# Nanobody variants against a thioredoxin domain-containing protein

Target, from Bacteria candidate phyla: MNQLKSSAKIVRNETWIKAQEALVADNPLSKALKSGKPVVADFGRGTCVPCKMMEPLLKELQQEFAGKAAILILDVGEYATLSRQYGVRMIPTQIFFDSNGKELHRHEGFMSKENLIAQLKKMGVE

Starting nanobody, numbered sequentially: QVQLQESGGGLVQPGGSLRLSCTASESIDNILLRGWYRQISGKERELVARILSATDPTDYSDSVKGRFTITRDNTKNTVYLQMNSLKRGDTAVYYCNAFVLYSSRLDDIWGQGTQVTVSS

This is the structural model for those sequences.
């Protein structure tokens, strides 16, 4: 039973794996989380249709929220270790972090621009 | 549907060497990340070494740096773990892992595990 399916063992294994992977390299998300601003990280891939639909919306938000929140578009192929570290299981996935780097919310699948903005406002952004 | 086939475990004396192999059933286009993990009896599974499918950045746990080397042969869809200067503390079940993307789903795929025993 080396795969260790018990809830306690699984939790400890995932926590240790996440800690090891977080120590590996600087990346755009770790830099954004240290910025003192809220962060939205979209994990996706250009060959995924709903991911393609997200990209222009996220680029608009990058401009609209410049200086107020960091909006990241992260390719899961380029950032495979990061995607795994954050437990991304579906693409696209949006993860929302407060200004202290704490995850507040995540959403799987397409997320409309209106809902992205609504979540940012809940987090105190404009 | 990526499947991983491991080989190379066994019994070895302290100071000896073993080479583990892990062959994936699919090309690297669907595999984003591969690695080796181990579970020492009574402890949590831990990272040993990992490698990205398309590039060569590799990472090692502190306990194996300088002694273990992960490499890949993409023409065979295979990653290797060369384990040198083995110590009794390296006794564990070694697991191959792949982080894969199928359609919109990201999953961890694990091999069956292969026992490495370091004993005089």
């Amino acid at each position: 039973m080396n795969q260790l399916k018990s809830s306690a063992k699984i939790v400890r294994n995932e926590t240790w794996i996440k800690a090891q992977e977080a120590l590996v390299a600087d990346n755009p998300l770790s830099k954004a989380l240290k910025s003192g601003k809220p962060v939205v990280a979209d994990f996706g891939r250009g060959t995924c249709v709903p991911c393609k639909m997200m990209e222009p919306l996220l680029k608009e938000l990058q401009q609209e929220f410049a200086g107020k929140a960091a909006i990241l578009i992260l390719d899961v192929g380029e950032y495979a270790t990061l995607s795994r570290q954050y437990g991304v299981r579906m693409i696209p996935t949006q993860i929302f972090f407060d200004s202290n780097g704490k995850e507040l919310h995540r959403h799987e699948g397409f997320m409309s621009k209106e809902n992205l903005i609504a979540q940012l406002k809940k987090m105190g952004v404009e | 549907q990526v499947q991983l086939q491991e080989s190379g475990g066994g019994l070895v004396q302290p100071g000896g060497s073993l080479r583990l192999s892990c062959t994936a059933s699919e090309s690297i286009d669907n595999i984003l990340l591969r690695g080796w993990y181990r579970q020492i009896s009574g402890k949590e599974r831990e990272l040993v070494a990992r490698i990205l499918s398309a590039t060569d950045p590799t990472d090692y746990s502190d306990s194996v740096k300088g002694r273990f080397t992960i490499t890949r042969d993409n023409t065979k869809n295979t990653v290797y773990l060369q384990m040198n200067s083995l110590k009794r503390g390296d006794t564990a079940v070694y697991y191959c892992n792949a982080f894969v993307l199928y359609s919109s789903r990201l999953d961890d795929i694990w091999g069956q595990g292969t026992q490495v025993t370091v004993s005089s």

All structures and binding effects here are model predictions, and experiments might show something different.

## p.Leu52Thr and p.Ser104Met

Binder Leu52 grazes target Ala80 and Thr81, while Ser104 touches target Ile91 and hydrogen-bonds to it, backbone to backbone. What do threonine and methionine do here?

Result: The modelled interaction gets stronger, and this variant becomes the baseline. Thr52 has no steady contact. Met104 keeps the Ile91 contacts and reaches target Cys48 and Pro50, while binder Leu33 gains target Thr81. Methionine's long nonpolar chain plausibly suits this hydrophobic patch, though neither change is tested alone.

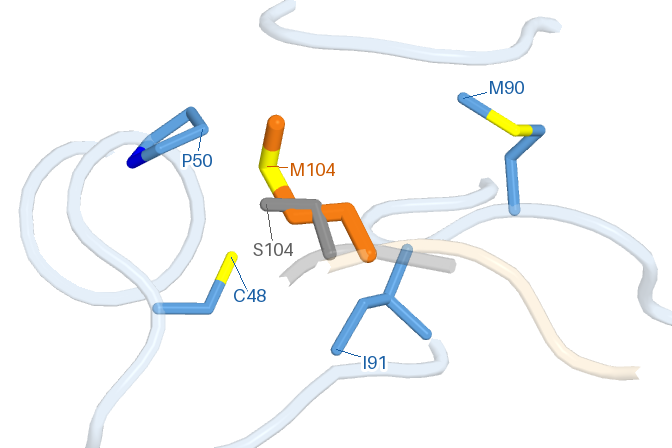
The p.Ser104Met change beside Cys48, Pro50 and Ile91, with the old side chain gray, the new one orange and target residues blue. In every panel, a dashed line is a polar contact in that particular model; a bond that most other predictions lack is treated as absent in the text.

## p.Leu33Arg and p.Arg50Gly

Binder Leu33 rests against target Ala80 and Thr81, and Arg50 forms a salt bridge with target Glu21. How do arginine at 33 and glycine at 50 compare?

Result: The prediction is essentially unchanged, so the baseline stays. Arg33 hydrogen-bonds to target Thr81 but sits near the like-charged Arg84, and Gly50 loses the salt bridge. Gains and losses may cancel.

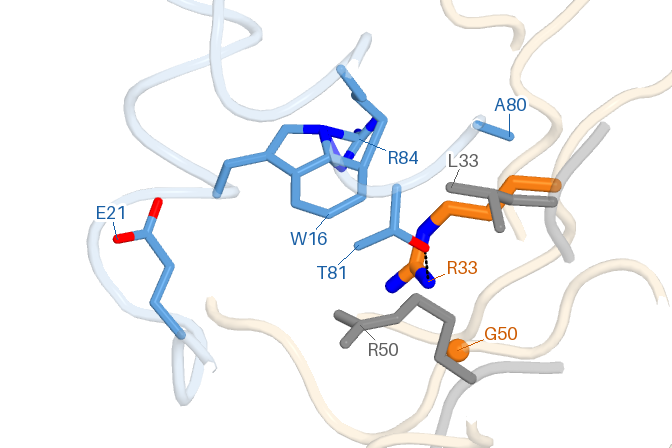
The p.Leu33Arg and p.Arg50Gly changes with target Glu21, Thr81 and Arg84.

## p.Arg105Lys, p.Leu106Glu and p.Asp108Thr

In the binder's CDR3 loop, Arg105 touches target Met90, and Asp108 pairs with target Arg84. Leu106 contacts target Val76, Val88 and Arg89, bonding to the Arg89 backbone. What follows from changing all three?

Result: The predicted effect is strongly negative, with no reliable placement of the binder. Putting a charge beside the valines and removing a salt bridge are both plausible causes.

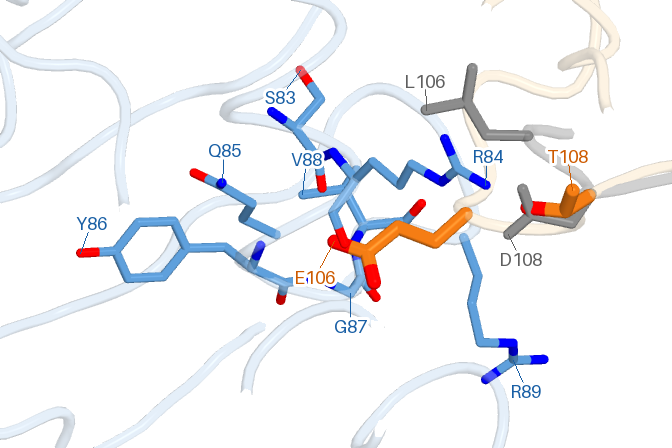
The p.Leu106Glu and p.Asp108Thr changes, laid onto the earlier pose, near target Arg84, Val88 and Arg89.

## p.Ser53Ile, p.Pro57Lys and p.Phe99Trp

Binder Ser53 and Pro57 lack steady target contacts, while Phe99 lies against target Ser83 and Arg84. How does the design respond?

Result: The predicted effect is positive, and all three changes join the baseline. Ile53 and Lys57 make no lasting contact, but Trp99 adds target Ala80, its broader ring perhaps covering this helix better. The binder shifts, bringing its Arg50 against target Thr81 and its Ala54 against Gly77, while losing CDR3 contacts with Met90 and Val76. The credit cannot be divided.

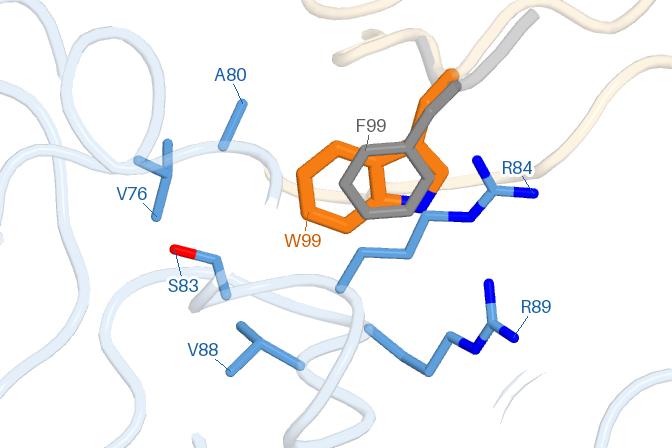
The p.Phe99Trp change beside target Ala80, Ser83 and Arg84.

## p.Trp99Met, p.Leu106Asp and p.Asp108Tyr

Binder Trp99 covers target Ala80, Ser83 and Arg84, Leu106 meets target Val88 and Arg89, and Asp108 pairs with Arg84. What happens when all are replaced?

Result: The modelled interaction gets much weaker, and no dependable pose emerges. Aspartate probably suits Val88 poorly, and tyrosine cannot form the salt bridge, but the individual costs are unknown.

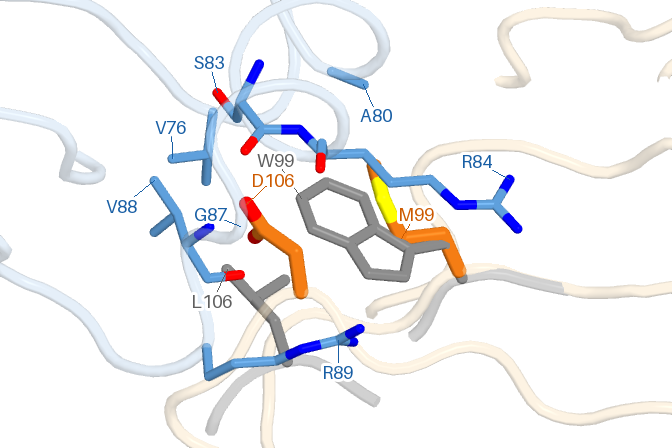
The p.Trp99Met and p.Leu106Asp changes, laid onto the earlier pose, near target Ala80, Arg84 and Val88.

## p.Leu32Trp, p.Leu106Phe and p.Asp107Tyr

Binder Leu32 touches target Val76 and Gly77, Leu106 touches target Val88 and Arg89, and Asp107 has no steady partner. How do aromatic replacements fare?

Result: The predicted effect is strongly negative. Trp32 trades target Val76 for Arg45, Phe106 adds target Val76 and Ile91, and Tyr107 finds no partner. The binder moves, suggesting that the rings fit only by disturbing its position.

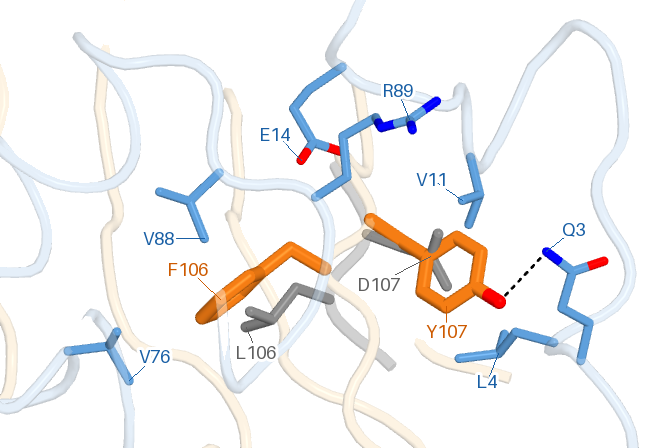
The p.Leu106Phe and p.Asp107Tyr changes, with the old binder laid onto the new pose, near target Val76, Val88 and Arg89.

## p.Asn30Ser and p.Asp107Thr

Neither binder Asn30 nor Asp107 holds a steady target contact. Do serine and threonine make a difference?

Result: The predicted effect is neutral despite a shift in pose, and the baseline stands. Neither new residue engages the target, which probably explains the tolerance.

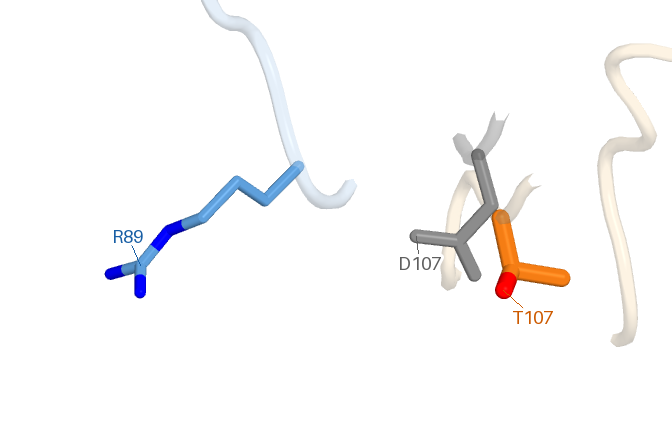
The p.Asp107Thr change with target Arg89.

## p.Leu32Ile, p.Leu106Phe and p.Asp108Glu

Binder Leu32 meets target Val76 and Gly77, Leu106 meets target Val88 and Arg89, and Asp108 pairs with target Arg84. What comes of keeping their chemical character but altering their shapes?

Result: The modelled interaction gets weaker. Glu108 retains the salt bridge and Phe106 adds target Val76 and Ile91, but the pose shifts, Ile32 touches target Ala80 instead, and binder Trp99 loses Ala80. Shape appears to matter alongside charge and hydrophobicity.

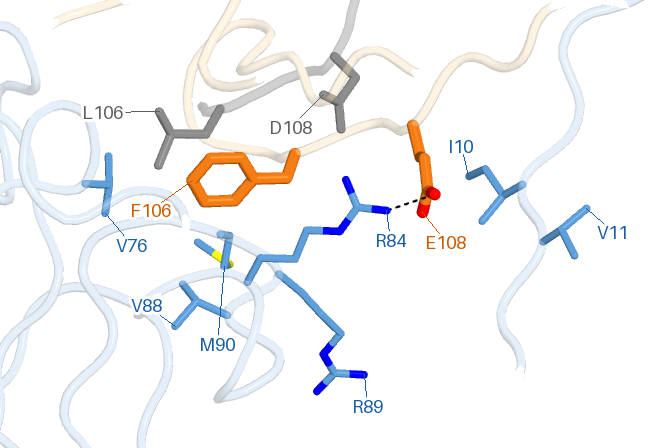
The p.Leu106Phe and p.Asp108Glu changes near target Val76, Arg84, Val88 and Arg89.

## p.Ala54Pro and p.Leu106Pro

Binder Ala54 touches target Gly77, and Leu106 lies beside target Val88 while bonding to the Arg89 backbone. What does proline do at both sites?

Result: A large negative effect is predicted. Pro54 leaves Gly77, and the binder shifts. Pro106 still touches Val88 and Arg89 but loses the backbone bond. Proline has no amide hydrogen to donate, so this loss likely contributes.

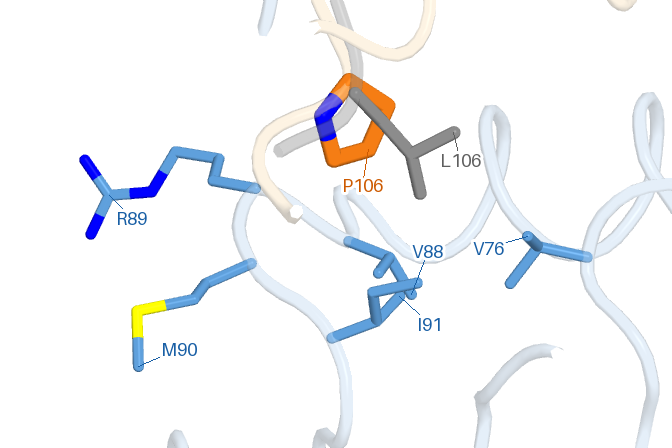
The p.Leu106Pro change beside target Val88 and Arg89.

## p.Thr52Leu, p.Asp59Ala and p.Leu106Met

Binder Thr52 skims target Gly77, Glu78, Ala80 and Thr81, Asp59 brushes Thr81, and Leu106 sits against target Val88 and Arg89. How does a less polar set perform?

Result: The predicted effect is negative. Met106 keeps the backbone bond and adds target Val76, Leu52 makes only slight contact, and Ala59 makes no steady contact. Binder Leu32 and Ala54 both lose target Gly77, which may outweigh the gains.

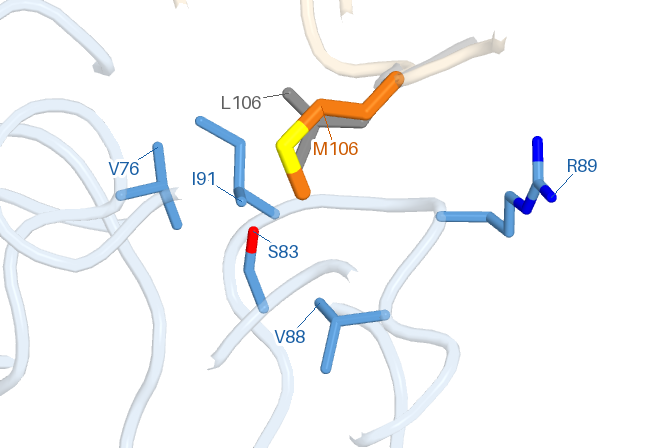
The p.Leu106Met change near target Val76, Val88 and Arg89.

## p.Thr55Gly and p.Asp108Tyr

Binder Thr55 touches target Glu78. Asp108 pairs with target Arg84 but lies near the like-charged Glu14. What do glycine and tyrosine bring?

Result: The modelled interaction weakens sharply. Gly55 loses its contact, and the pose shifts. Tyr108 touches target Glu14 and Ile17 and hydrogen-bonds to Arg84, which may be a poor substitute for a charge pair.

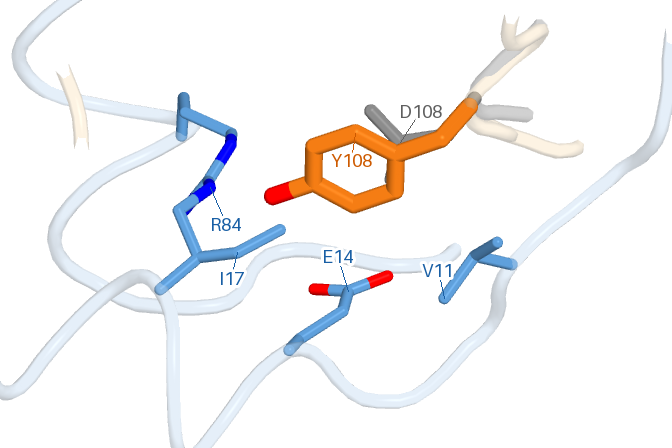
The p.Asp108Tyr change, with the old binder laid onto the new pose, near target Glu14, Ile17 and Arg84.

## p.Leu101Ala and p.Asp108Ser

Binder Leu101 rests on target Ile91, and Asp108 sits between target Glu14 and Arg84. What is the effect of smaller side chains?

Result: The modelled interaction gets weaker. Ala101 leaves Ile91 and only grazes target Arg45, while Ser108 hydrogen-bonds to Glu14 and Arg84. Removing the repulsion apparently fails to repay the lost salt bridge and hydrophobic contact.

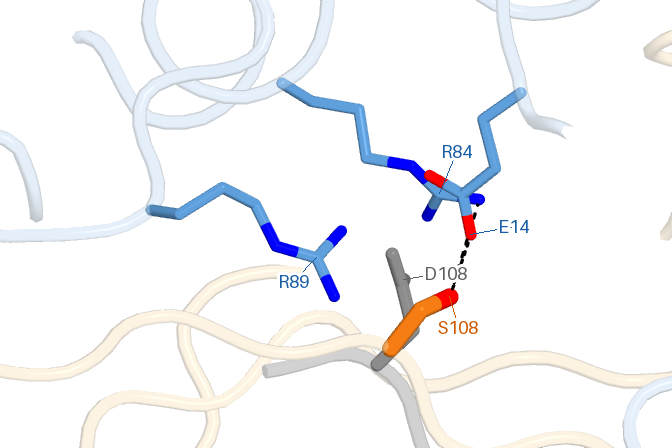
The p.Asp108Ser change with target Glu14, Arg84 and Arg89.

## p.Thr52Tyr, p.Ala54Thr and p.Trp99Lys

Binder Thr52 and Ala54 lie by target Gly77, and Trp99 covers target Ala80, Ser83 and Arg84. How does this combination fare?

Result: The predicted effect is strongly negative, leaving the binder without a trustworthy pose. Lysine could be repelled by target Arg84, and the larger residues at 52 and 54 could crowd the surface.

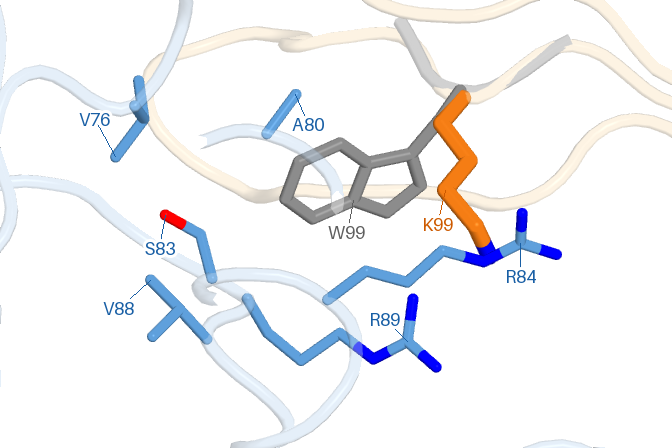
The p.Trp99Lys change, laid onto the earlier pose, near target Ala80, Ser83 and Arg84.

## p.Leu32Phe, p.Arg50Tyr and p.Trp99Gly

Binder Leu32 touches target Val76 and Gly77, Arg50 bonds to target Glu21 and Thr81, and Trp99 covers target Ala80, Ser83 and Arg84. What follows when their bulk is redistributed?

Result: The modelled interaction becomes far weaker. In a shifted pose, Phe32 moves to Ala80, Tyr50 touches Thr81 without the former bonds, and Gly99 scarcely reaches Arg84. Uncovering the helix is a likely contributor.

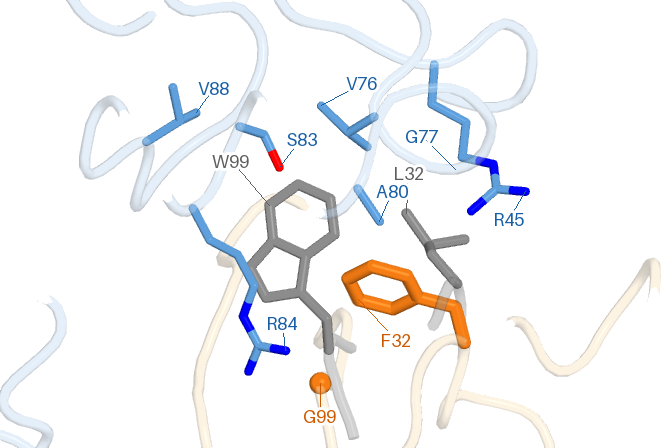
The p.Leu32Phe and p.Trp99Gly changes near target Val76, Gly77, Ala80 and Arg84.

## p.Leu33Tyr, p.Thr52Ser and p.Arg105Tyr

Binder Leu33 contacts target Ala80 and Arg84, Thr52 skims the stretch around target Gly77, and Arg105 brushes target Arg89 and Met90. What do these hydroxyl-bearing replacements do?

Result: The predicted effect is strongly negative. Tyr33 adds a hydrogen bond to Arg84, Tyr105 settles against Met90, and Ser52 grazes Gly77. However, the binder shifts, its Leu32 and Ala54 lose Gly77, and its Asn97 loses a bond to Arg84. The added bulk may displace these contacts.

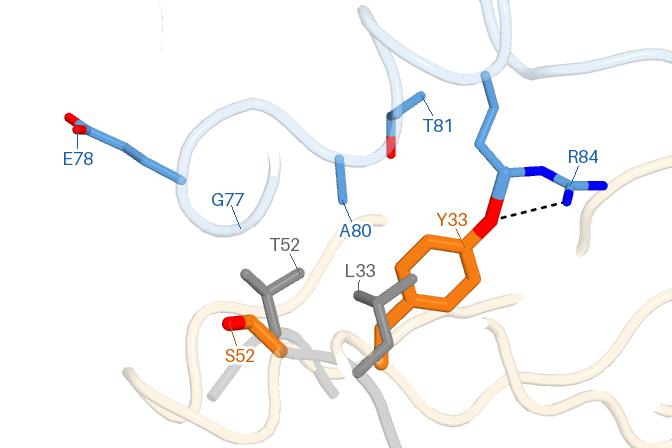
The p.Leu33Tyr and p.Thr52Ser changes near target Gly77, Ala80 and Arg84.

## p.Trp99Leu and p.Ser103Gly

Binder Trp99 lies across target Ala80, Ser83 and Arg84, while Ser103 has no steady contact. How do leucine and glycine compare?

Result: The modelled interaction holds about level, and the baseline is retained. The pose shifts, Leu99 only brushes Ala80 and Arg84, and Gly103 stays unengaged. The contacts do not explain this tolerance, but tryptophan seems not to be essential.

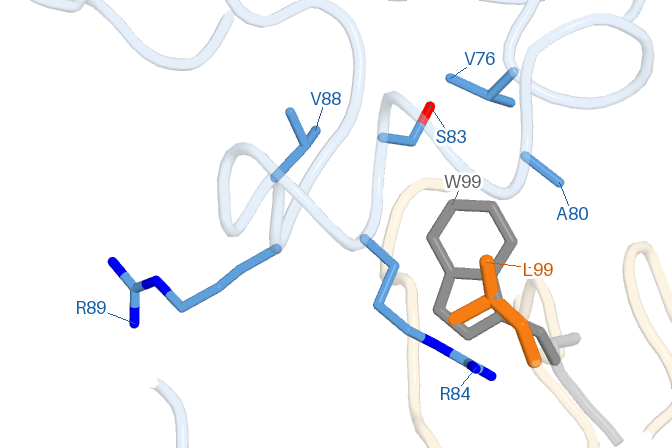
The p.Trp99Leu change beside target Ala80, Ser83 and Arg84.

## p.Leu33Asn, p.Asp107Glu and p.Asp108Asn

Binder Leu33 touches target Ala80 and Arg84, Asp107 has no steady partner, and Asp108 pairs with Arg84. What do these polar replacements do?

Result: The predicted effect is negative, and the pose shifts. Asn33 hydrogen-bonds to target Thr81, and Glu107 remains unpartnered. Asn108 touches target Trp16 and hydrogen-bonds to Arg84, but its missing charge may be costly.

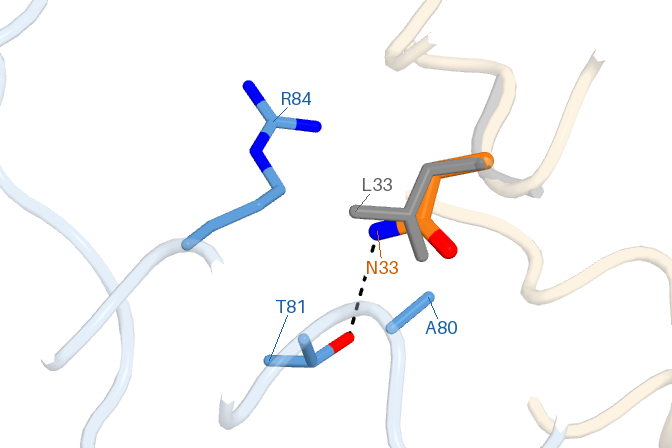
The p.Leu33Asn change, with the old binder laid onto the new pose, near target Ala80, Thr81 and Arg84.

## p.Leu32Val, p.Leu33Ala and p.Asp107Pro

Binder Leu32 meets target Val76 and Gly77, Leu33 meets target Ala80 and Arg84, and Asp107 lacks a steady contact. What happens with compact nonpolar residues?

Result: Little change is predicted, and the baseline remains. Val32 and Ala33 touch the target only lightly, and Pro107 has no partner. As the binder shifts, its framework Tyr37 gains contact with target Ala19 and Glu21, and its Glu44 with Lys18, possibly compensating.

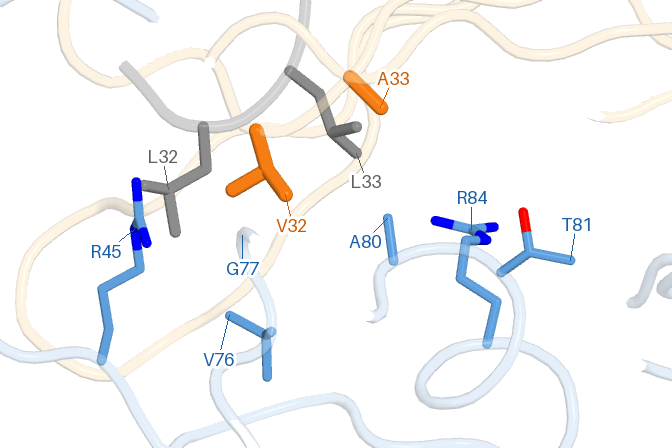
The p.Leu32Val and p.Leu33Ala changes near target Val76, Gly77, Ala80 and Arg84.

## The final design and what the target wants

The best predicted design carries p.Leu52Thr, p.Ser53Ile, p.Pro57Lys, p.Phe99Trp and p.Ser104Met.

Final sequence: QVQLQESGGGLVQPGGSLRLSCTASESIDNILLRGWYRQISGKERELVARITIATDKTDYSDSVKGRFTITRDNTKNTVYLQMNSLKRGDTAVYYCNAWVLYSMRLDDIWGQGTQVTVSS

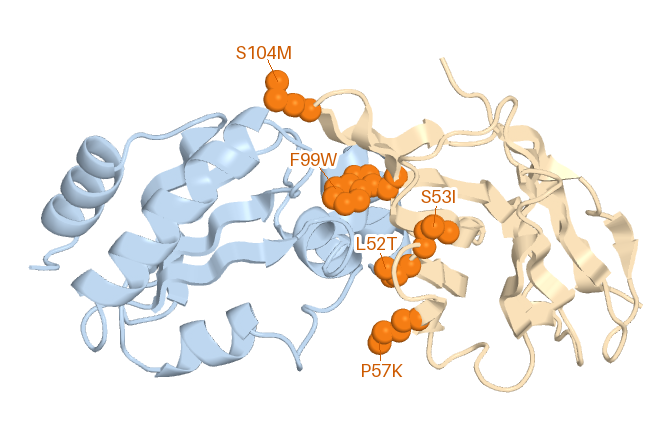
The final complex, with the target pale blue, the binder pale orange and side chains that differ from the start as orange spheres.

The predictions favor a CDR3 that makes backbone bonds from binder positions 104 and 106 to target Ile91 and Arg89. Nonpolar side chains accompany these: Met104 against target Cys48, Pro50 and Ile91, Leu101 against Ile91, and Leu106 against Val88. Target Arg84 is the other focus, paired with binder Asp108, hydrogen-bonded by Tyr37 and Asn97, and covered by Trp99, where leucine is also tolerated.

Every variant replacing binder Leu106 or Asp108 is predicted to be weaker, although each carries other changes too. The predictions also disfavor aromatic rings at binder positions 32 and 33, lysine, glycine or methionine at 99 in the combinations tried, and charge or proline at 106. Binder positions 30, 103 and 107 appear more forgiving. Throughout, extra contacts do not guarantee a stronger modelled interaction, especially when they displace existing ones.